The target is the chi subunit of DNA polymerase III from Burkholderiales: MPAEVAFHFNAPDRVAYACRLLRKAYLKGARLWVRVAPEDLERLDQALWISQPGDFVPHSREGDAPELLRHSPIHLATAAPQAGDRQVLVNLCDDVAEGWDRFERVIEVVTQSEEDRLKARDRWRTYRVQGIEPVRHDLASAAP

The starting design is a 66-residue minibinder: MLSRGERRRRRREKIEEVEEVKEIFFEYIRRAVEKEGKLSPEEIARKFEKSEEWELRLLKEVERKY

The site on the target combines a hydrophobic patch (Trp49, Ile50, Phe56, Pro58 and Leu68) with polar surroundings, including Asp55 and Asp64 in loops and Glu67, Arg70 and His71 on a helix. The binder lays two helices across it. Every structure and outcome here comes from a structure prediction model, and no binding was measured.

## Variant 1: positions 41, 47 and 52

Pro41→Ala/Lys47→Arg/Glu52→Pro changes the binder's second helix. Only Lys47 has steady contacts, hydrogen bonding to the target's backbone at Trp49 and Asp55 and resting against Gly54 and Asp55.

Predicted binding is much weaker than for the starting design, and the model cannot place the binder reliably. A proline inside a helix is a likely culprit, though the three edits cannot be separated.

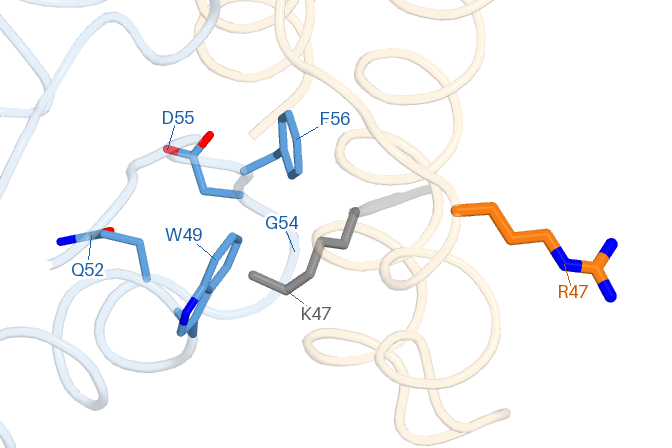
Lys47→Arg, laid onto the earlier pose, with the old side chain gray, the new one orange and the target's Trp49, Gln52, Gly54, Asp55 and Phe56 blue. The close-ups each come from a single predicted structure, whose polar contacts are dashed; the text goes by what most predictions agree on, which may be fewer bonds.

## Variant 2: positions 10, 28 and 36

Arg10→Lys/Tyr28→Arg/Glu36→Ala alters the first helix. Arg10 has no lasting contact, and Glu36 touches the target's Ile50. Tyr28 lies against the target's Trp49, Phe56, Pro58 and Leu68 and hydrogen bonds to Ser72.

The combination is expected to enhance affinity greatly and becomes the running best. Arg28 stays against the target's Trp49 and forms a salt bridge with Asp64, while Ala36 still touches Ile50. The pose shifts, and the binder's Glu17 takes over from Glu20 in bonding to the target's Arg70 and His71. The new charge pair may help, but this variant alone cannot assign credit.

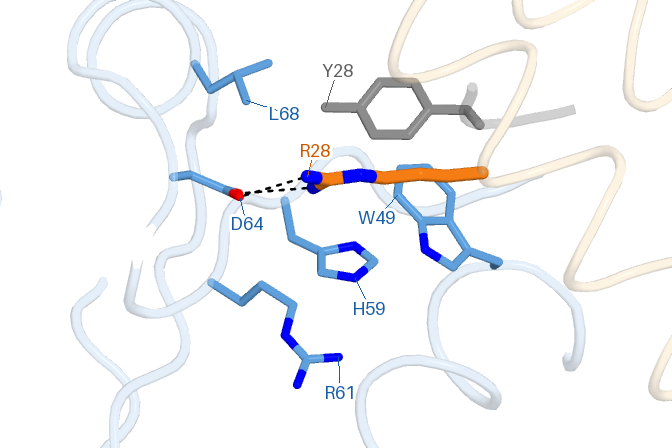
Tyr28→Arg, with the old binder laid onto the new pose, near the target's Trp49, Asp64 and Leu68.

## Variant 3: position 28

Arg28→Pro replaces the side chain that meets the target's Trp49 and Asp64.

Predicted binding is far weaker, and no dependable pose emerges. Proline cannot make the salt bridge, and without a backbone NH it probably distorts the first helix too.

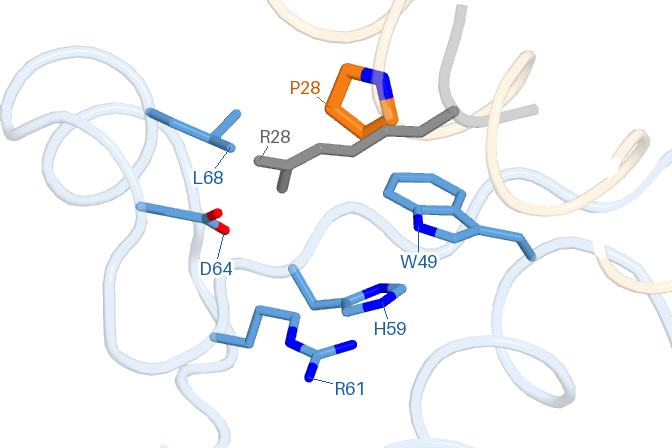
Arg28→Pro beside the target's Trp49, Arg61 and Asp64.

## Variant 4: positions 32, 35 and 50

In Ala32→Pro/Lys35→Trp/Lys50→Asp, all three original residues touch the target. Ala32 sits against its Trp49 and makes a backbone hydrogen bond to Gln46, Lys35 touches Gln46, and Lys50 lies along Asp55 and Phe56.

This is expected to reduce affinity sharply, and the binder's placement becomes uncertain. Another helical proline could be responsible, as could an aspartate next to the target's Asp55 or the bulk of tryptophan.

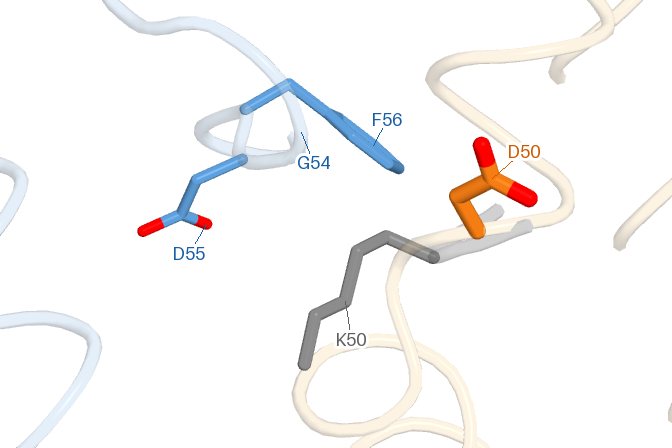
Lys50→Asp beside the target's Gly54, Asp55 and Phe56.

## Variant 5: position 28

Arg28→Tyr restores the original residue in place of the arginine that contacts the target's Trp49 and Asp64. Lys10 and Ala36 stay.

Predicted binding is much weaker. Tyr28 regains its broad hydrophobic contacts and its hydrogen bond to the target's Ser72, and the pose shifts so that the binder's Glu20 again displaces Glu17. This isolates position 28: arginine is favored although tyrosine touches more of the target, probably because of the salt bridge and the pose that accompanies it.

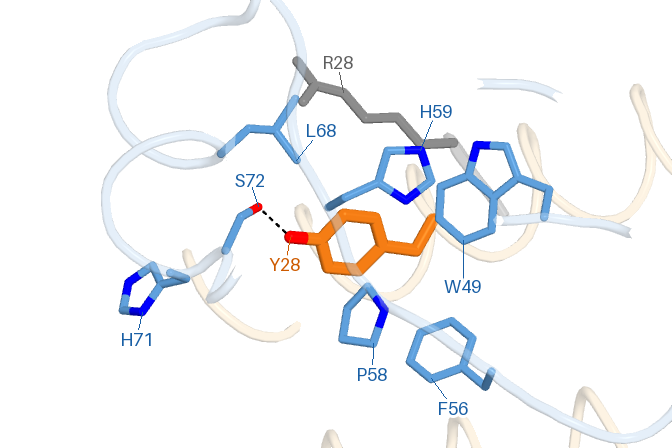
Arg28→Tyr, with the old binder laid onto the new pose, among the target's Trp49, Phe56, Pro58, Leu68 and Ser72.

## Variant 6: position 22

Lys22→Ala shortens a first-helix residue that has no steady contact with the target.

Predicted binding is stronger, and this becomes the running best. Ala22 makes no contact either, but the binder's Phe25 now reaches the target's Phe56, and Trp54 reaches the target's His71. The effect appears indirect. Alanine favors helices and may steady this one, though the contacts do not establish that.

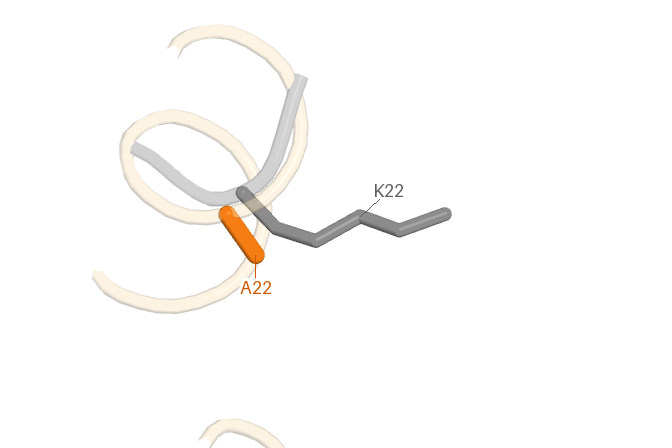
Lys22→Ala, with no target residue close enough to draw.

## Variant 7: positions 28, 47 and 54

Arg28→Phe/Lys47→Arg/Trp54→Phe touches both helices. Arg28 pairs with the target's Asp64, Lys47 bonds to its backbone at Trp49, Gln52 and Asp55, and Trp54 rests on its Phe56, Pro58 and His71.

The set is expected to reduce affinity greatly. Phe28 contacts the hydrophobic patch without a salt bridge, Arg47 loses the bond to the target's Gln52, and Phe54 moves toward the target's Tyr26 and Pro73. As with tyrosine at 28, the pose shifts and the binder's Glu20 takes over from Glu17, which suggests that losing Arg28 is part of the cost.

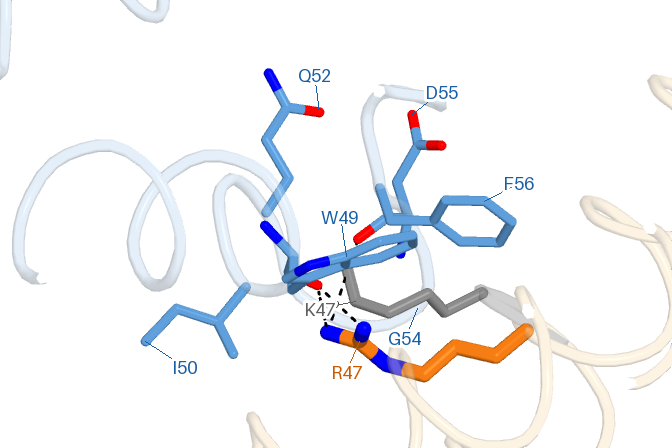
Lys47→Arg beside the target's Trp49, Gln52, Gly54 and Asp55.

## Variant 8: position 54

Trp54→Phe, now alone, shrinks the ring that lies on the target's Phe56, Pro58 and His71.

Predicted binding is about the same, so tryptophan stays. Phe54 keeps the target's Phe56 and Pro58 and trades His71 for Tyr26 and Pro73. Either ring seems able to cover this surface, which points to the other two edits as the problem in variant 7.

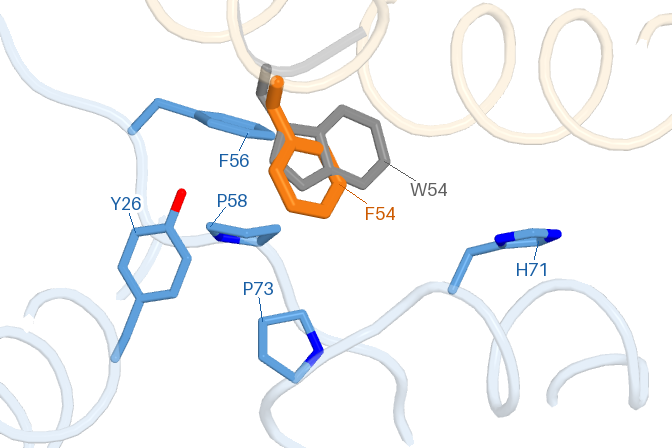
Trp54→Phe among the target's Tyr26, Phe56, Pro58, His71 and Pro73.

## Variant 9: positions 14, 45 and 56

Lys14→Glu/Ala45→Gly/Leu56→Gln reverses a charge near the target's positive Arg70. The binder's Ala45 and Leu56 have no regular contacts.

Expected affinity hardly moves, and the edits are not kept. Glu14 touches the target's His71 but forms no salt bridge with Arg70. The two contacts gained in variant 6 disappear, so they are unlikely to explain that gain alone.

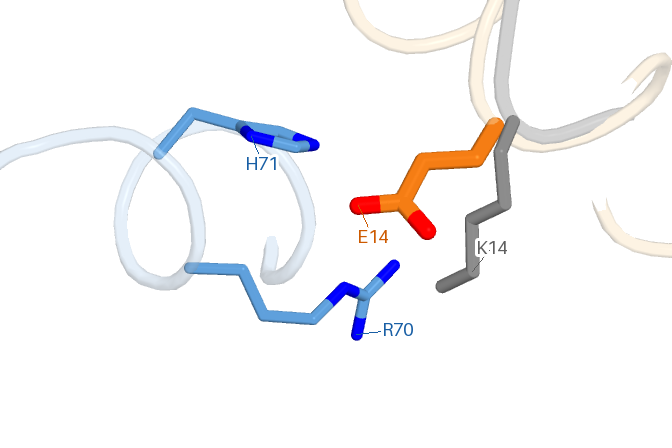
Lys14→Glu near the target's Arg70 and His71.

## Variant 10: position 26

Phe26→His puts a more polar ring at a binder position with no steady target contact.

Predicted binding is essentially unchanged, and the running best stands. His26 also stays clear of the target, which probably accounts for the indifference.

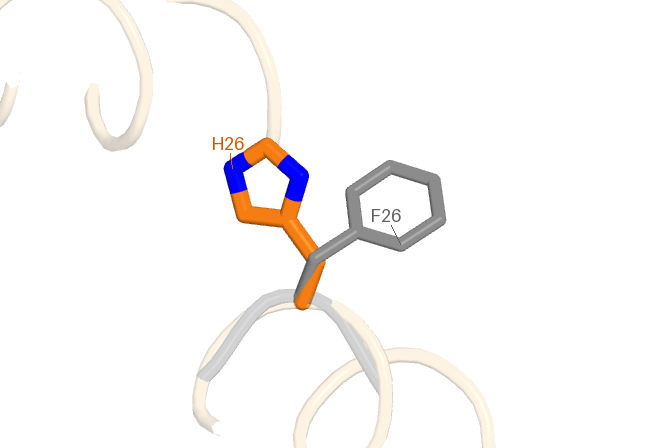
Phe26→His, with no target residue within drawing range.

## Variant 11: position 14

Lys14→Glu is tried by itself, replacing the positive charge near the target's Arg70.

Expected affinity stays level, and lysine remains. Glu14 only grazes the target's His71, while the binder's Glu17 now sits near the target's like-charged Glu67. The apparent repulsion at position 14 may matter little, as is common for flexible side chains at an interface's edge.

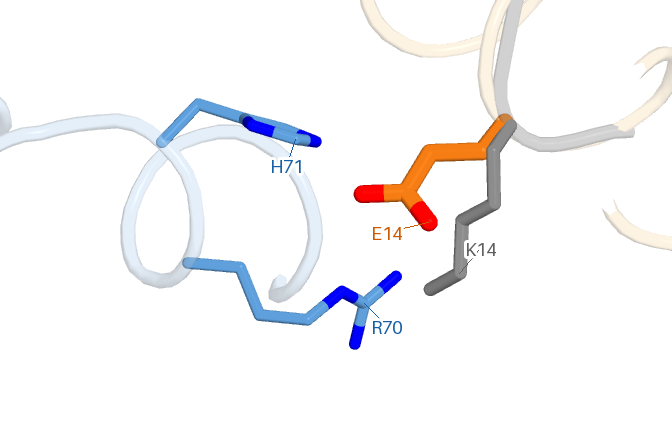
Lys14→Glu beside the target's Arg70 and His71.

## Variant 12: position 51

Ser51→Leu enlarges a small polar residue that touches the target's Phe56.

Predicted binding is comparable, so the edit is dropped. Leu51 touches the same ring and finds no new partner, while a few contacts elsewhere fade. Extra hydrophobic bulk seems to add little here.

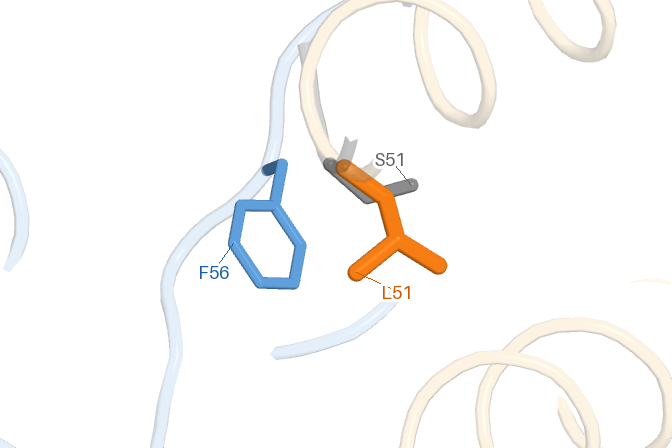
Ser51→Leu against the target's Phe56.

## Variant 13: positions 20, 25 and 58

Glu20→Trp/Phe25→Gly/Leu58→Ala adds one large side chain and removes two. Glu20 lies near the target's like-charged Glu67, and Leu58 touches its His71. Phe25 nestles among the target's Trp49, Phe56, Pro58, His59 and Leu68.

Predicted binding is far weaker. Trp20 contacts the target's Ala65, Glu67 and Leu68, but Gly25 only brushes the patch and Ala58 loses contact. Emptying the center of the interface with a helix-weakening glycine is the likeliest cause, although no variant tests it alone.

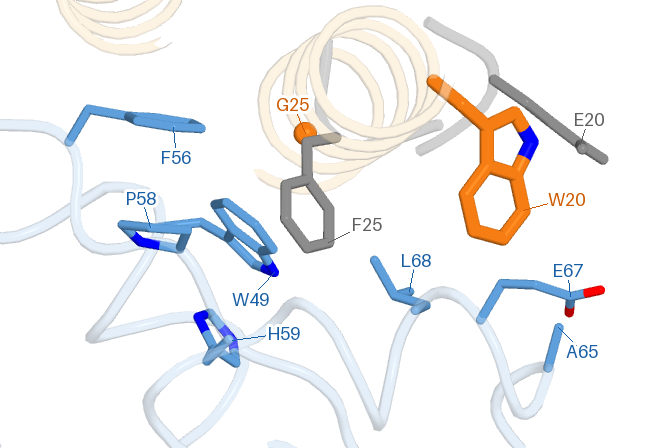
Phe25→Gly and Glu20→Trp, with the target's Trp49, Phe56, Pro58, Glu67 and Leu68.

## Variant 14: positions 17, 51 and 54

The edits are Glu17→Thr/Ser51→Phe/Trp54→Tyr. Glu17 forms a salt bridge with the target's Arg70 and a hydrogen bond with His71. Ser51 and Trp54 both touch the target's Phe56, with Trp54 extending to Pro58 and His71.

Together they are expected to reduce affinity. Thr17 only touches the target's Glu67. Phe51 stays on the target's Phe56, and Tyr54 keeps Phe56 and Pro58 while bonding to the backbone of His71. Losing Glu17's polar bonds may be to blame, or the new rings may crowd the binder's Phe25, which loses part of its grip.

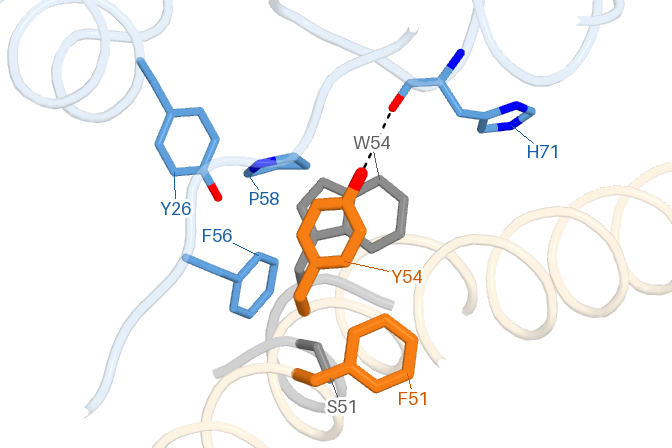
Trp54→Tyr and Ser51→Phe by the target's Tyr26, Phe56, Pro58 and His71.

## Variant 15: positions 39, 46 and 57

Leu39→Tyr/Arg46→Val/Arg57→Asp changes the connecting loop and second helix. Leu39 skims the target's Ile50, Arg46 rests on its Gly54, and Arg57 hydrogen bonds to its Tyr26.

Predicted binding is weaker. Tyr39 settles against the target's Ile50 and Val46 still meets Gly54, but Asp57 makes no steady contact. The lost hydrogen bond is a doubtful explanation, since variant 12 also loses it without penalty. Removing positive charge near the target's acidic loop, or valine's poor fit in helices, could contribute.

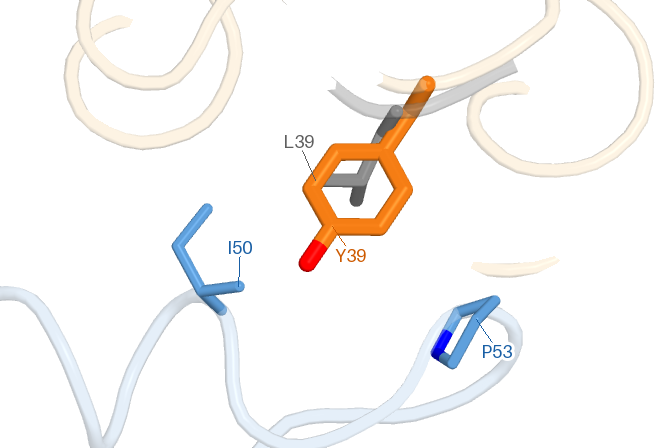
Leu39→Tyr near the target's Ile50 and Pro53.

## Variant 16: position 24

Ile24→Val trims one carbon from a side chain touching the target's Leu68.

Expected affinity is much the same, and isoleucine is retained. Val24 keeps that contact, so the extra carbon appears dispensable.

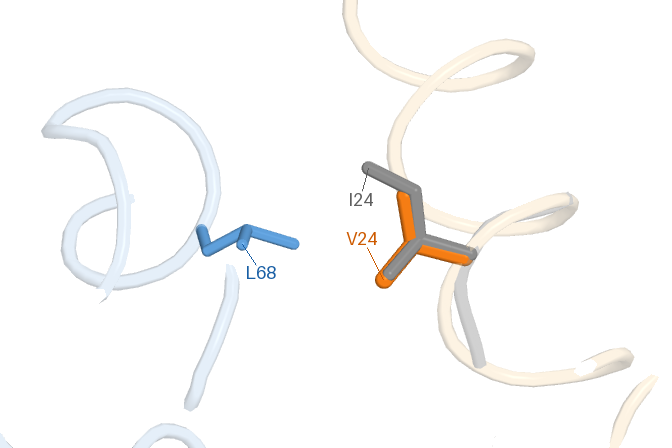
Ile24→Val against the target's Leu68.

## Variant 17: position 38

Lys38→Asn removes a charge from the binder's loop, at a position without a steady target contact.

Predicted binding shows no real change, and the edit is not carried forward. Asn38 makes no contact either, consistent with a position outside the interface.

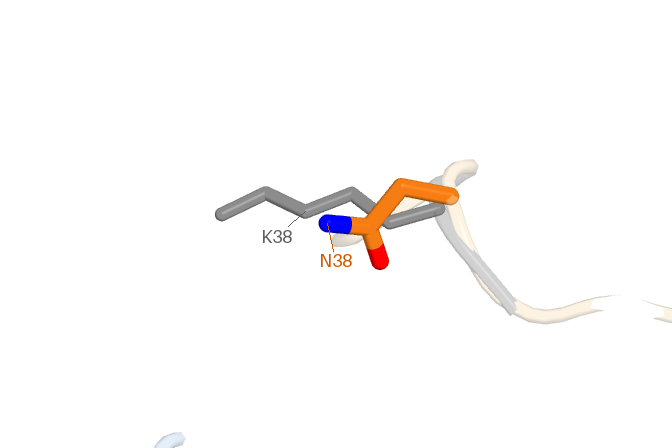
Lys38→Asn, with no target residue near enough to show.

## Variant 18: positions 21, 24 and 25

Val21→Pro/Ile24→Leu/Phe25→Trp reworks the middle of the first helix. Val21 touches the target's Glu67, Leu68 and His71, Ile24 touches Leu68, and Phe25 fills the hydrophobic patch.

A large reduction in affinity is expected. Pro21 and Leu24 keep their predecessors' partners, and Trp25 reaches further, even bonding to the backbone of the target's His59. The binder's Glu17 and Trp54, however, lose the target's His71. Proline may strain the helix, or tryptophan may be too large.

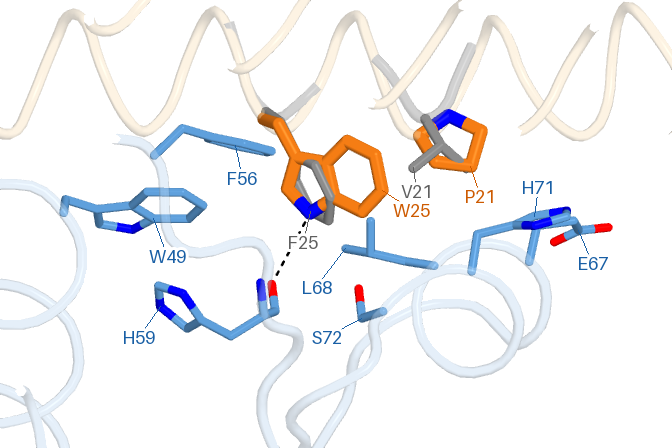
Phe25→Trp and Val21→Pro among the target's Trp49, Phe56, His59, Leu68 and His71.

## Variant 19: positions 17, 35 and 54

In Glu17→Asp/Lys35→Arg/Trp54→Arg, the original residues bond to the target's Arg70 and His71, touch its Gln46, and cover its Phe56, Pro58 and His71, respectively.

Predicted binding is much weaker, with a shifted pose. Asp17 keeps both bonds, though close to the target's like-charged Glu67, and Arg35 still touches Gln46. Arg54 has no steady contact. Since phenylalanine is tolerated at 54, losing the ring altogether is a plausible cause, but it is not isolated.

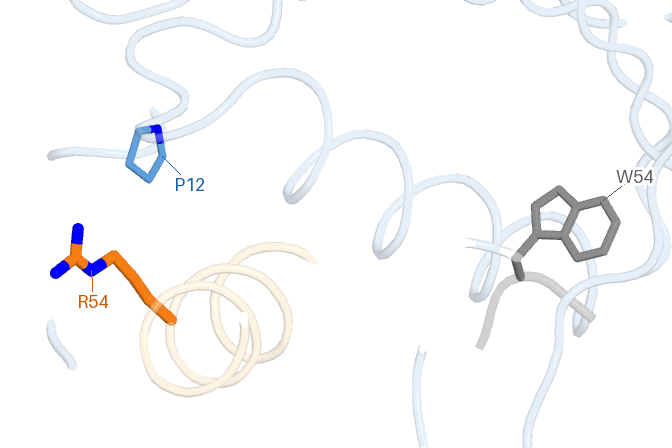
Trp54→Arg, with the old binder laid onto the new pose and the target's Pro12 drawn.

## What the target wants

The best design overall is variant 6: MLSRGERRRKRREKIEEVEEVAEIFFERIRRAVEKAGKLSPEEIARKFEKSEEWELRLLKEVERKY

It carries Arg10→Lys/Lys22→Ala/Tyr28→Arg/Glu36→Ala. Its predicted binding is much stronger than that of the starting design, and the model is confident in the interface.

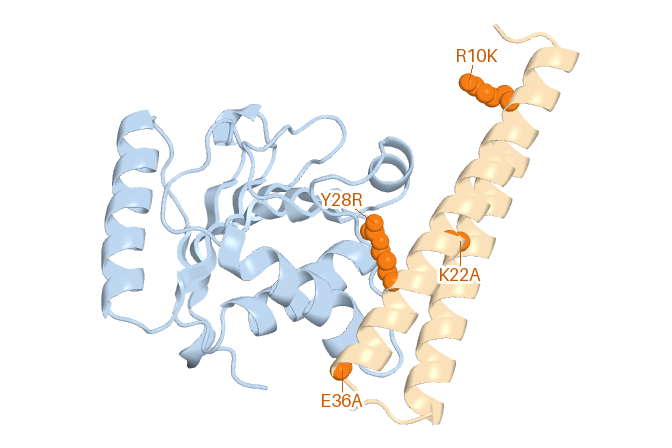
The final complex, with the target pale blue, the binder pale orange and the side chains that differ from the start as orange spheres.

The predictions favor a hydrophobic center held between polar anchors. The clearest preference is for arginine at binder position 28, lying on the target's Trp49 and pairing with Asp64. In this pose the binder's Phe25 occupies much of the patch that Tyr28 covers at the start, supported by Val21, Ile29 and either isoleucine or valine at 24. Position 54 appears to suit an aromatic ring over the target's Phe56 and Pro58, with tryptophan and phenylalanine about equal. Away from the interface, alanine is favored over lysine at 22.

On the flanks, the binder's Glu17 bonds to the target's Arg70 and His71, and Lys47 bonds to the target's backbone around Asp55. Both look worth keeping, as does Phe25, though each is only ever changed alongside other residues.

The predictions argue against proline within either helix, an aromatic residue at 28 and, less directly, stripping the rings from 25 or 54. They offer no reward for reversing the charge at 14 or placing leucine at 51, and touching more of the target does not by itself improve predicted binding.